# Side-chain preferences of a minibinder against phytanoyl-CoA dioxygenase

The surface covered by this 83-residue minibinder consists mostly of loops in the C-terminal part of a phytanoyl-CoA dioxygenase from Pseudomonadota. It presents aromatic rings and prolines alongside charged side chains, which the binder meets chiefly with its N-terminal loop and first helix. All structures and binding effects described here are computed, not measured.

Target sequence: MKPEDVLTHPALVLTEVQRIAYFADGFLVLPDYVPQAWLVRLRTATQEMLERSRSVTQSDGVFVLEEGHGPDTPRLHRVTSPQDQHKTFWEFMCDPVMTDLAADVVGPDVKFHHAKLNVKSERGTRGFKWHQDIPAWPHTDYSPVTIGVYVNGCDDDMGPLSFVRGSHLGPLHSQYDDSGAFVVRVRDAVVRAIPPESIVTATGGPGTTVLLNCRTIHGSLENRSDRARPLLLPVYSSADSFAYTPSPIVSPHMGDVVRGRPAKHACFDPRPCELPPDFRAGYTPPWAMQKQEEDRVPAM

Starting binder sequence: EKPERVPFEFPRPFEGPLDVDWIARIILGVLRELFKGVDVDKYREDAERYVREAIEAGYTDFEEVLNRAFSASFDLVLERVSQ

Co-folded model of the target and the binder:
Amino acid sequence: MKPEDVLTHPALVLTEVQRIAYFADGFLVLPDYVPQAWLVRLRTATQEMLERSRSVTQSDGVFVLEEGHGPDTPRLHRVTSPQDQHKTFWEFMCDPVMTDLAADVVGPDVKFHHAKLNVKSERGTRGFKWHQDIPAWPHTDYSPVTIGVYVNGCDDDMGPLSFVRGSHLGPLHSQYDDSGAFVVRVRDAVVRAIPPESIVTATGGPGTTVLLNCRTIHGSLENRSDRARPLLLPVYSSADSFAYTPSPIVSPHMGDVVRGRPAKHACFDPRPCELPPDFRAGYTPPWAMQKQEEDRVPAM
Amino acid sequence: EKPERVPFEFPRPFEGPLDVDWIARIILGVLRELFKGVDVDKYREDAERYVREAIEAGYTDFEEVLNRAFSASFDLVLERVSQ
């Protein structure tokens, strides 16, 4: 569904100023959005994922581990598809707190694509370099929104998300390196061209929520604090928006209509998207792809 | 559990190449969501053939080629999963 058609529907959660700001900026920050009752449940579920990770000795299809991870000192980087690992995450992702919020920016019929729980363990946890998300999972249009939740909040030293304001209105940049490997970051020339005044960093208390457009250039720095930073990242789209490459993240819930009705049409945006590799041969997490690139190319 | 055919809607005219591989990928992506639990990727060559057949029949409009090849691909998958 096109942005102008989305805006013809009544706002459910956002003000009209906030909805317009999302389409103008490519992101929106909602301080303290998630209700306390949900935060208690999400923290409990997140802690249970951390406890399960203690018995995992190397990264797998569910747990992506950081350096120094062990049973006594868990260092979890990601839970892939947390909604498939703990029912609380799926119940939250289907709750109107999330699905009505998604509807304000994608339209009244909302579809789930995938989710991840990105945890930055304390001290020296790797950041994410500047990238755009949609090149890894192209859709028929650019409806997809990521609704990120800082489960425990995020301060400046905890590796907060940063965004390039208005970059969703620009082109999709190649995320292939000179060797032809898909590295899930924009080229250094694109990074050098980012106006510093366009960079916005999202911080806030527990339950602070970020809406991120699928085309927006974004990243994060390392976590330099003594606290983990769990960030829950479901991706929704309009029901009339269809993924058309093999997903890097697979779930039985992929393509579920979580609000409203199935689409009667597939919406198509003609702006081009460079195709990702076929992820069915294996998926390397974005931080690992970016690490593999660093190991091939000396630090600049 | 019968998925319904979903035609493509274009908010404005598309002016781009008739890329057989790209059009087939779009078709398979939509079919994958409509036919949950079906390995639709085994129909990749069929989808590519339907795209080529539409082009060879003289259709030059992207929307027309995409919708014709999608309809043929949808009907093939529906026939095969209904047996």

Each variant is built on and compared with the template, meaning the best design so far.

## 1. K36Y

The takeaway for K36Y is that predicted binding deteriorates. Binder Lys36, in the loop after helix 1, forms a salt bridge with target Asp256 and a hydrogen bond to the backbone of target Met254. Losing the charged amine may explain the decline, although the variant cannot be placed reliably. The starting design remains the template.

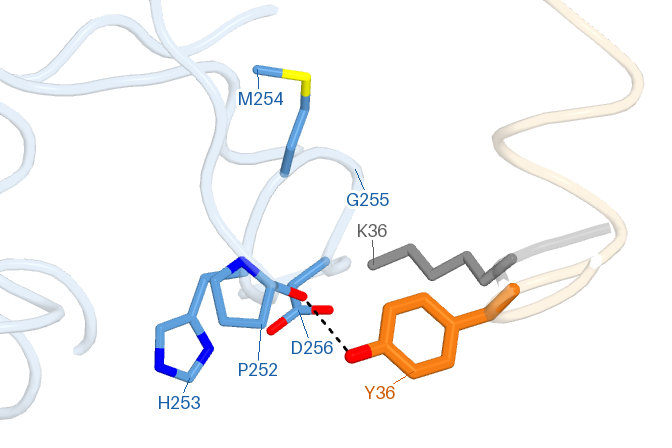
K36Y, with the old side chain gray, the new one orange, and target residues including Met254 and Asp256 blue. The close-ups each come from a single predicted structure, whose polar contacts are dashed; the description keeps to bonds found in a majority of the models.

## 2. F14Y

If the binder acquires F14Y, the complex is predicted to be more stable. Binder loop residue Phe14 rests against target Phe268 and Pro270, whereas Tyr14 retains only Pro270. The hydroxyl may suit a partly exposed site, but the contacts do not explain the gain. F14Y enters the template.

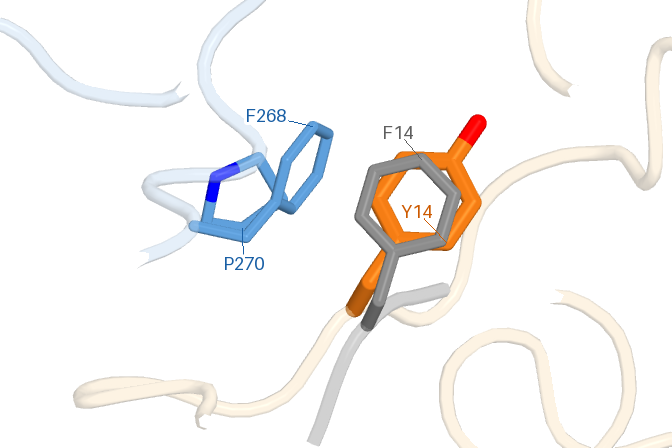
F14Y beside target Phe268 and Pro270.

## 3. F10A+L34F

Relative to the template, F10A+L34F greatly weakens the modelled association. Binder loop residue Phe10 lies against target Phe268, while Leu34 in binder helix 1 has no lasting target contact. Alanine removes an aromatic partner, and a larger residue 34 could disturb the helix. Neither mutation is isolated, and no dependable binding geometry emerges.

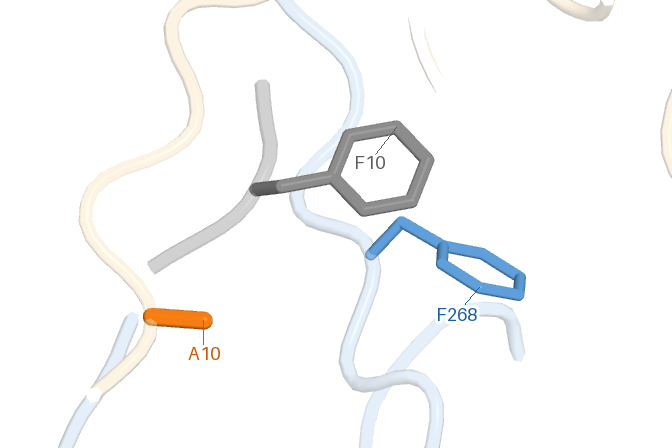
F10A near target Phe268, with the variant overlaid on the template's pose.

## 4. G29F

For G29F, the upshot is a steep fall in predicted binding. Gly29 in binder helix 1 grazes target Ala243 and Tyr244. The helix probably passes too close to accommodate a phenyl ring, though the variant's placement is uncertain.

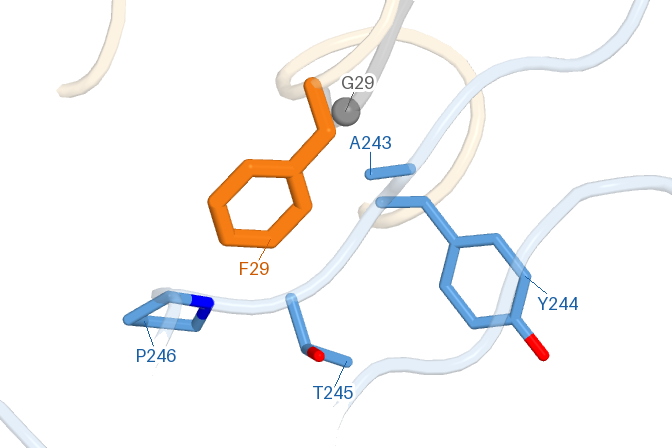
G29F with target Ala243, Tyr244, Thr245 and Pro246.

## 5. R12P

With R12P, the complex is expected to be less stable. Binder loop residue Arg12 forms a salt bridge with target Asp269 and touches target Pro270, despite the like charge of target Arg271 nearby. Proline keeps neither contact and restricts the backbone, which may explain why the binder shifts. Binder Phe8 gains contacts, but binder Val6 leaves target Lys264 and His265, and binder Pro7 loses its backbone hydrogen bond to target Ala266.

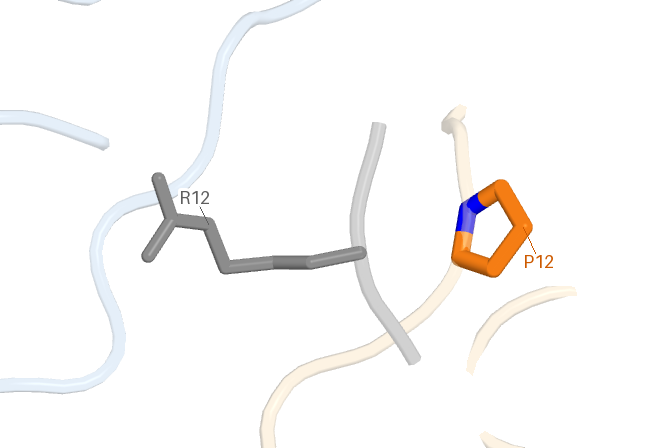
R12P, with the old binder overlaid on the new pose and no target residue near enough to draw.

## 6. E33K

Compared with the template, E33K severely weakens the computed association. Glu33 in binder helix 1 forms a salt bridge with target Lys111 and leans on target Phe242. The variant has no trustworthy pose, but reversing the charge plausibly turns attraction to Lys111 into repulsion.

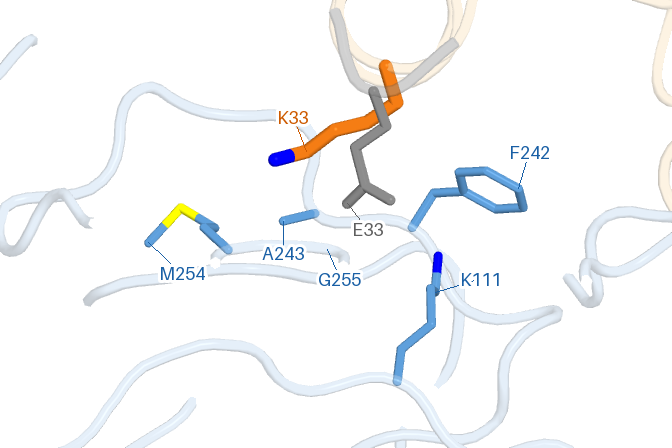
E33K amid target residues including Lys111 and Phe242.

## 7. R12E

The result for R12E is poorer predicted binding. Binder Glu12 loses arginine's salt bridge to target Asp269 and only brushes target Pro270, while binder Pro11 parts from target Phe268. A negative charge might seem suited to target Arg271, but no such pairing appears, suggesting that Asp269 is the more relevant partner.

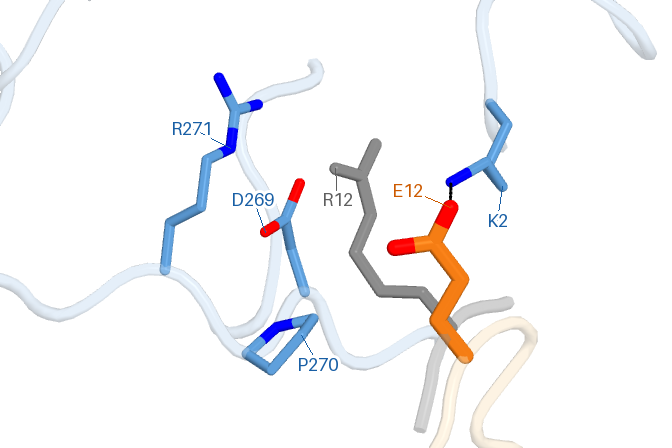
R12E with target Lys2, Asp269, Pro270 and Arg271.

## 8. R12E+F62Y

Should the binder carry R12E+F62Y, the modelled complex is less stable. Tyr62 in binder helix 3 meets target Phe268 just as phenylalanine does. Binder Glu12 has no persistent target contact, and binder Pro11 again leaves Phe268. Because R12E alone is also unfavorable, it may account for the decline. The template still carries only F14Y.

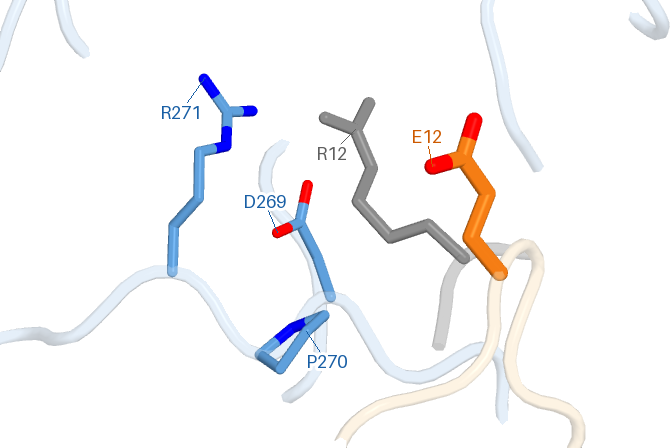
R12E in the double mutant, near target Asp269, Pro270 and Arg271.

## 9. R25T

Relative to the template, R25T strengthens the predicted association. In binder helix 1, Thr25 preserves arginine's contact with target Leu275 and adds target Tyr244. The compact, branched side chain may fit these neighbors better, even though binder Arg32 now approaches the like charge of target Arg280. R25T is carried forward.

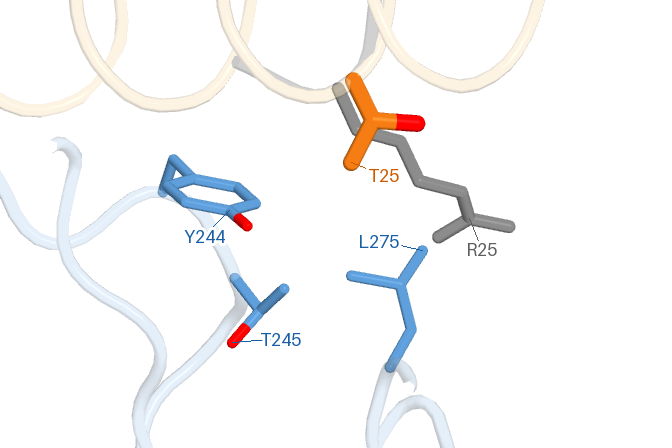
R25T beside target Tyr244, Thr245 and Leu275.

## 10. R5K+D61S

The takeaway for R5K+D61S is that computed binding improves. Both positions lie in binder loops. Lys5, like arginine, only skims target Lys264, and neither residue at position 61 steadily engages the target. Binder Arg12 also stops touching target Pro270. These contacts do not explain the gain, and neither mutation can be credited alone. Both join the template.

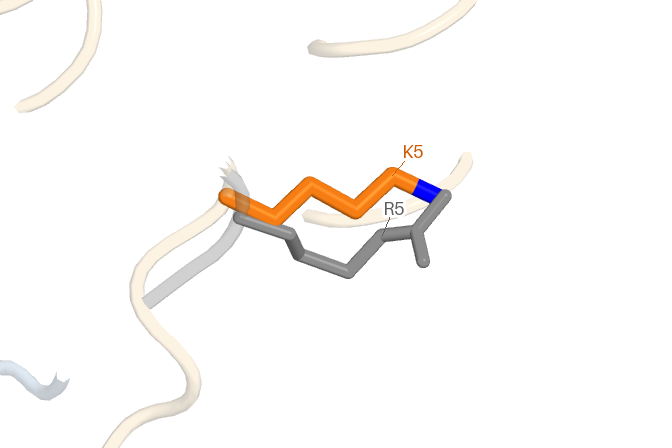
R5K, with no target residue close enough to show.

## 11. E9I+G29N

If the binder takes on E9I+G29N, the complex is predicted to be far less stable. Binder loop residue Ile9 preserves glutamate's contact with target His265 and its backbone hydrogen bonds to target Ala266 and Phe268. Binder Asn29, unlike glycine, presses against target Tyr244 and Thr245 and hydrogen-bonds to the Tyr244 backbone.

Although some contacts appear elsewhere, Tyr244 loses its hydrogen bond with binder Trp22 and its contact with binder Thr25. Together with G29F, this suggests crowding at position 29, but a contribution from E9I cannot be excluded. Neither mutation is kept.

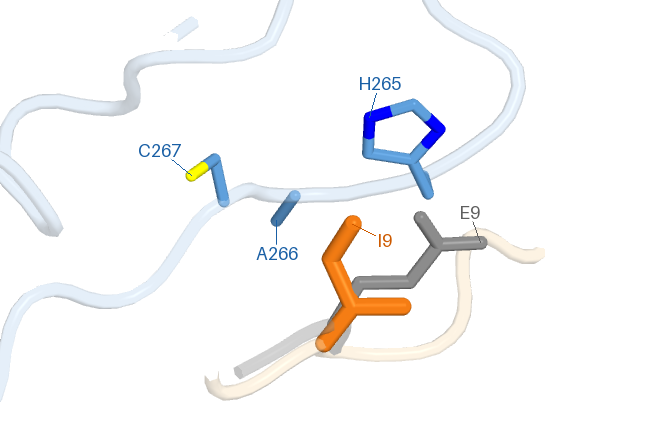
E9I alongside target His265, Ala266 and Cys267.

## 12. V6I

Against the template, V6I leaves the modelled association about the same. Binder loop residue Ile6 keeps valine's contacts with target Lys264 and His265 and also reaches target Phe242. Binder Pro7 and Arg12 gain contacts too, yet the extra packing brings no evident benefit. The template retains valine.

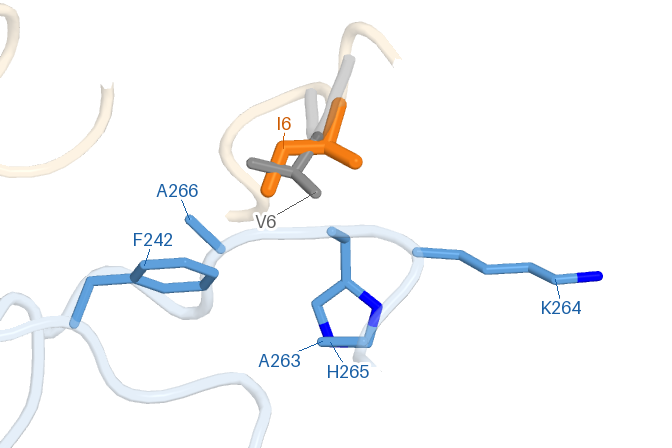
V6I among target residues including Phe242, Lys264 and His265.

## 13. F8M

For F8M, the outcome is a large drop in predicted binding. Binder loop residue Phe8 sits against target Ala266 and Phe268, whereas methionine keeps only Ala266. A flexible chain probably fills this site less well than a flat, rigid ring, and contacts gained by binder Pro7 and Arg12 do not compensate. Phe8 stays.

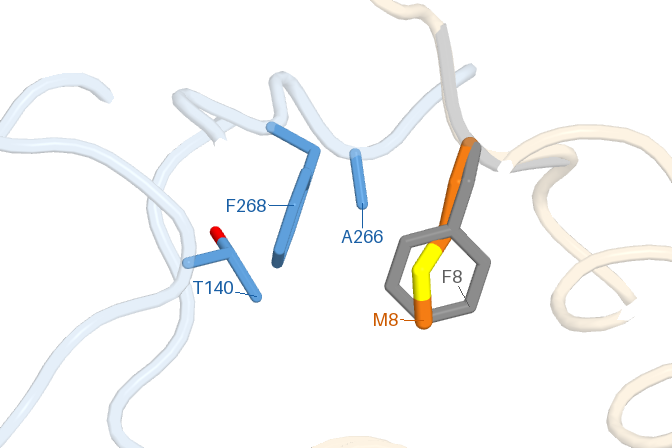
F8M with target Thr140, Ala266 and Phe268.

## 14. I26V+F62G

With I26V+F62G, the complex is expected to be more stable. Val26 in binder helix 1 maintains isoleucine's contacts with target Tyr244 and Phe268, while binder Gly62 gives up Phe268. Binder Pro7, Phe10 and Pro11 gain contacts with target His265, Pro270 and Phe268, respectively, and binder Lys36 loses its salt bridge to target Asp256. Less bulk around Phe268 may let the N-terminal loop settle closer, although the mutations' effects cannot be separated. Both are retained.

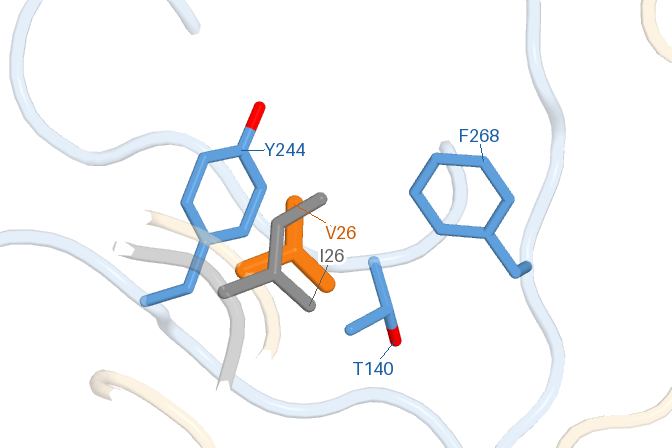
I26V near target Thr140, Tyr244 and Phe268.

## The final design and what the target favors

The best design carries R5K+F14Y+R25T+I26V+D61S+F62G. It is predicted to bind far better than the start, with a confidently modelled interface.

Final binder sequence: EKPEKVPFEFPRPYEGPLDVDWIATVILGVLRELFKGVDVDKYREDAERYVREAIEAGYTSGEEVLNRAFSASFDLVLERVSQ

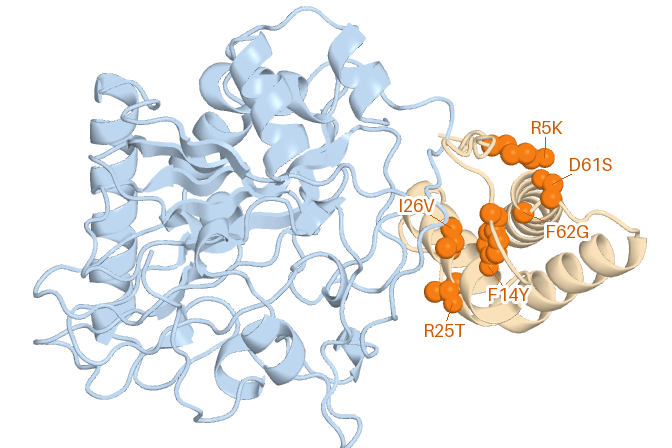
The whole final complex, with the target pale blue, the binder pale orange and side chains that differ from the start as orange spheres.

The predictions favor a binder loop whose backbone at positions 7 and 9 pairs with the target's Ala266–Phe268 stretch. This loop does best with phenylalanine at 8 and probably 10, tyrosine at 14, and arginine at 12 facing target Asp269.

In binder helix 1, Trp22 and the compact Thr25 and Val26 gather around target Tyr244, Gly29 appears to leave it room, and Glu33 complements target Lys111. Lysine is preferred to tyrosine at binder position 36, although its salt bridge seems dispensable, as does a ring at 62 when Val26 is present.

The predictions disfavor bulk at binder position 29, charge reversal at 12 or 33, proline at 12, and loss of the ring at 8.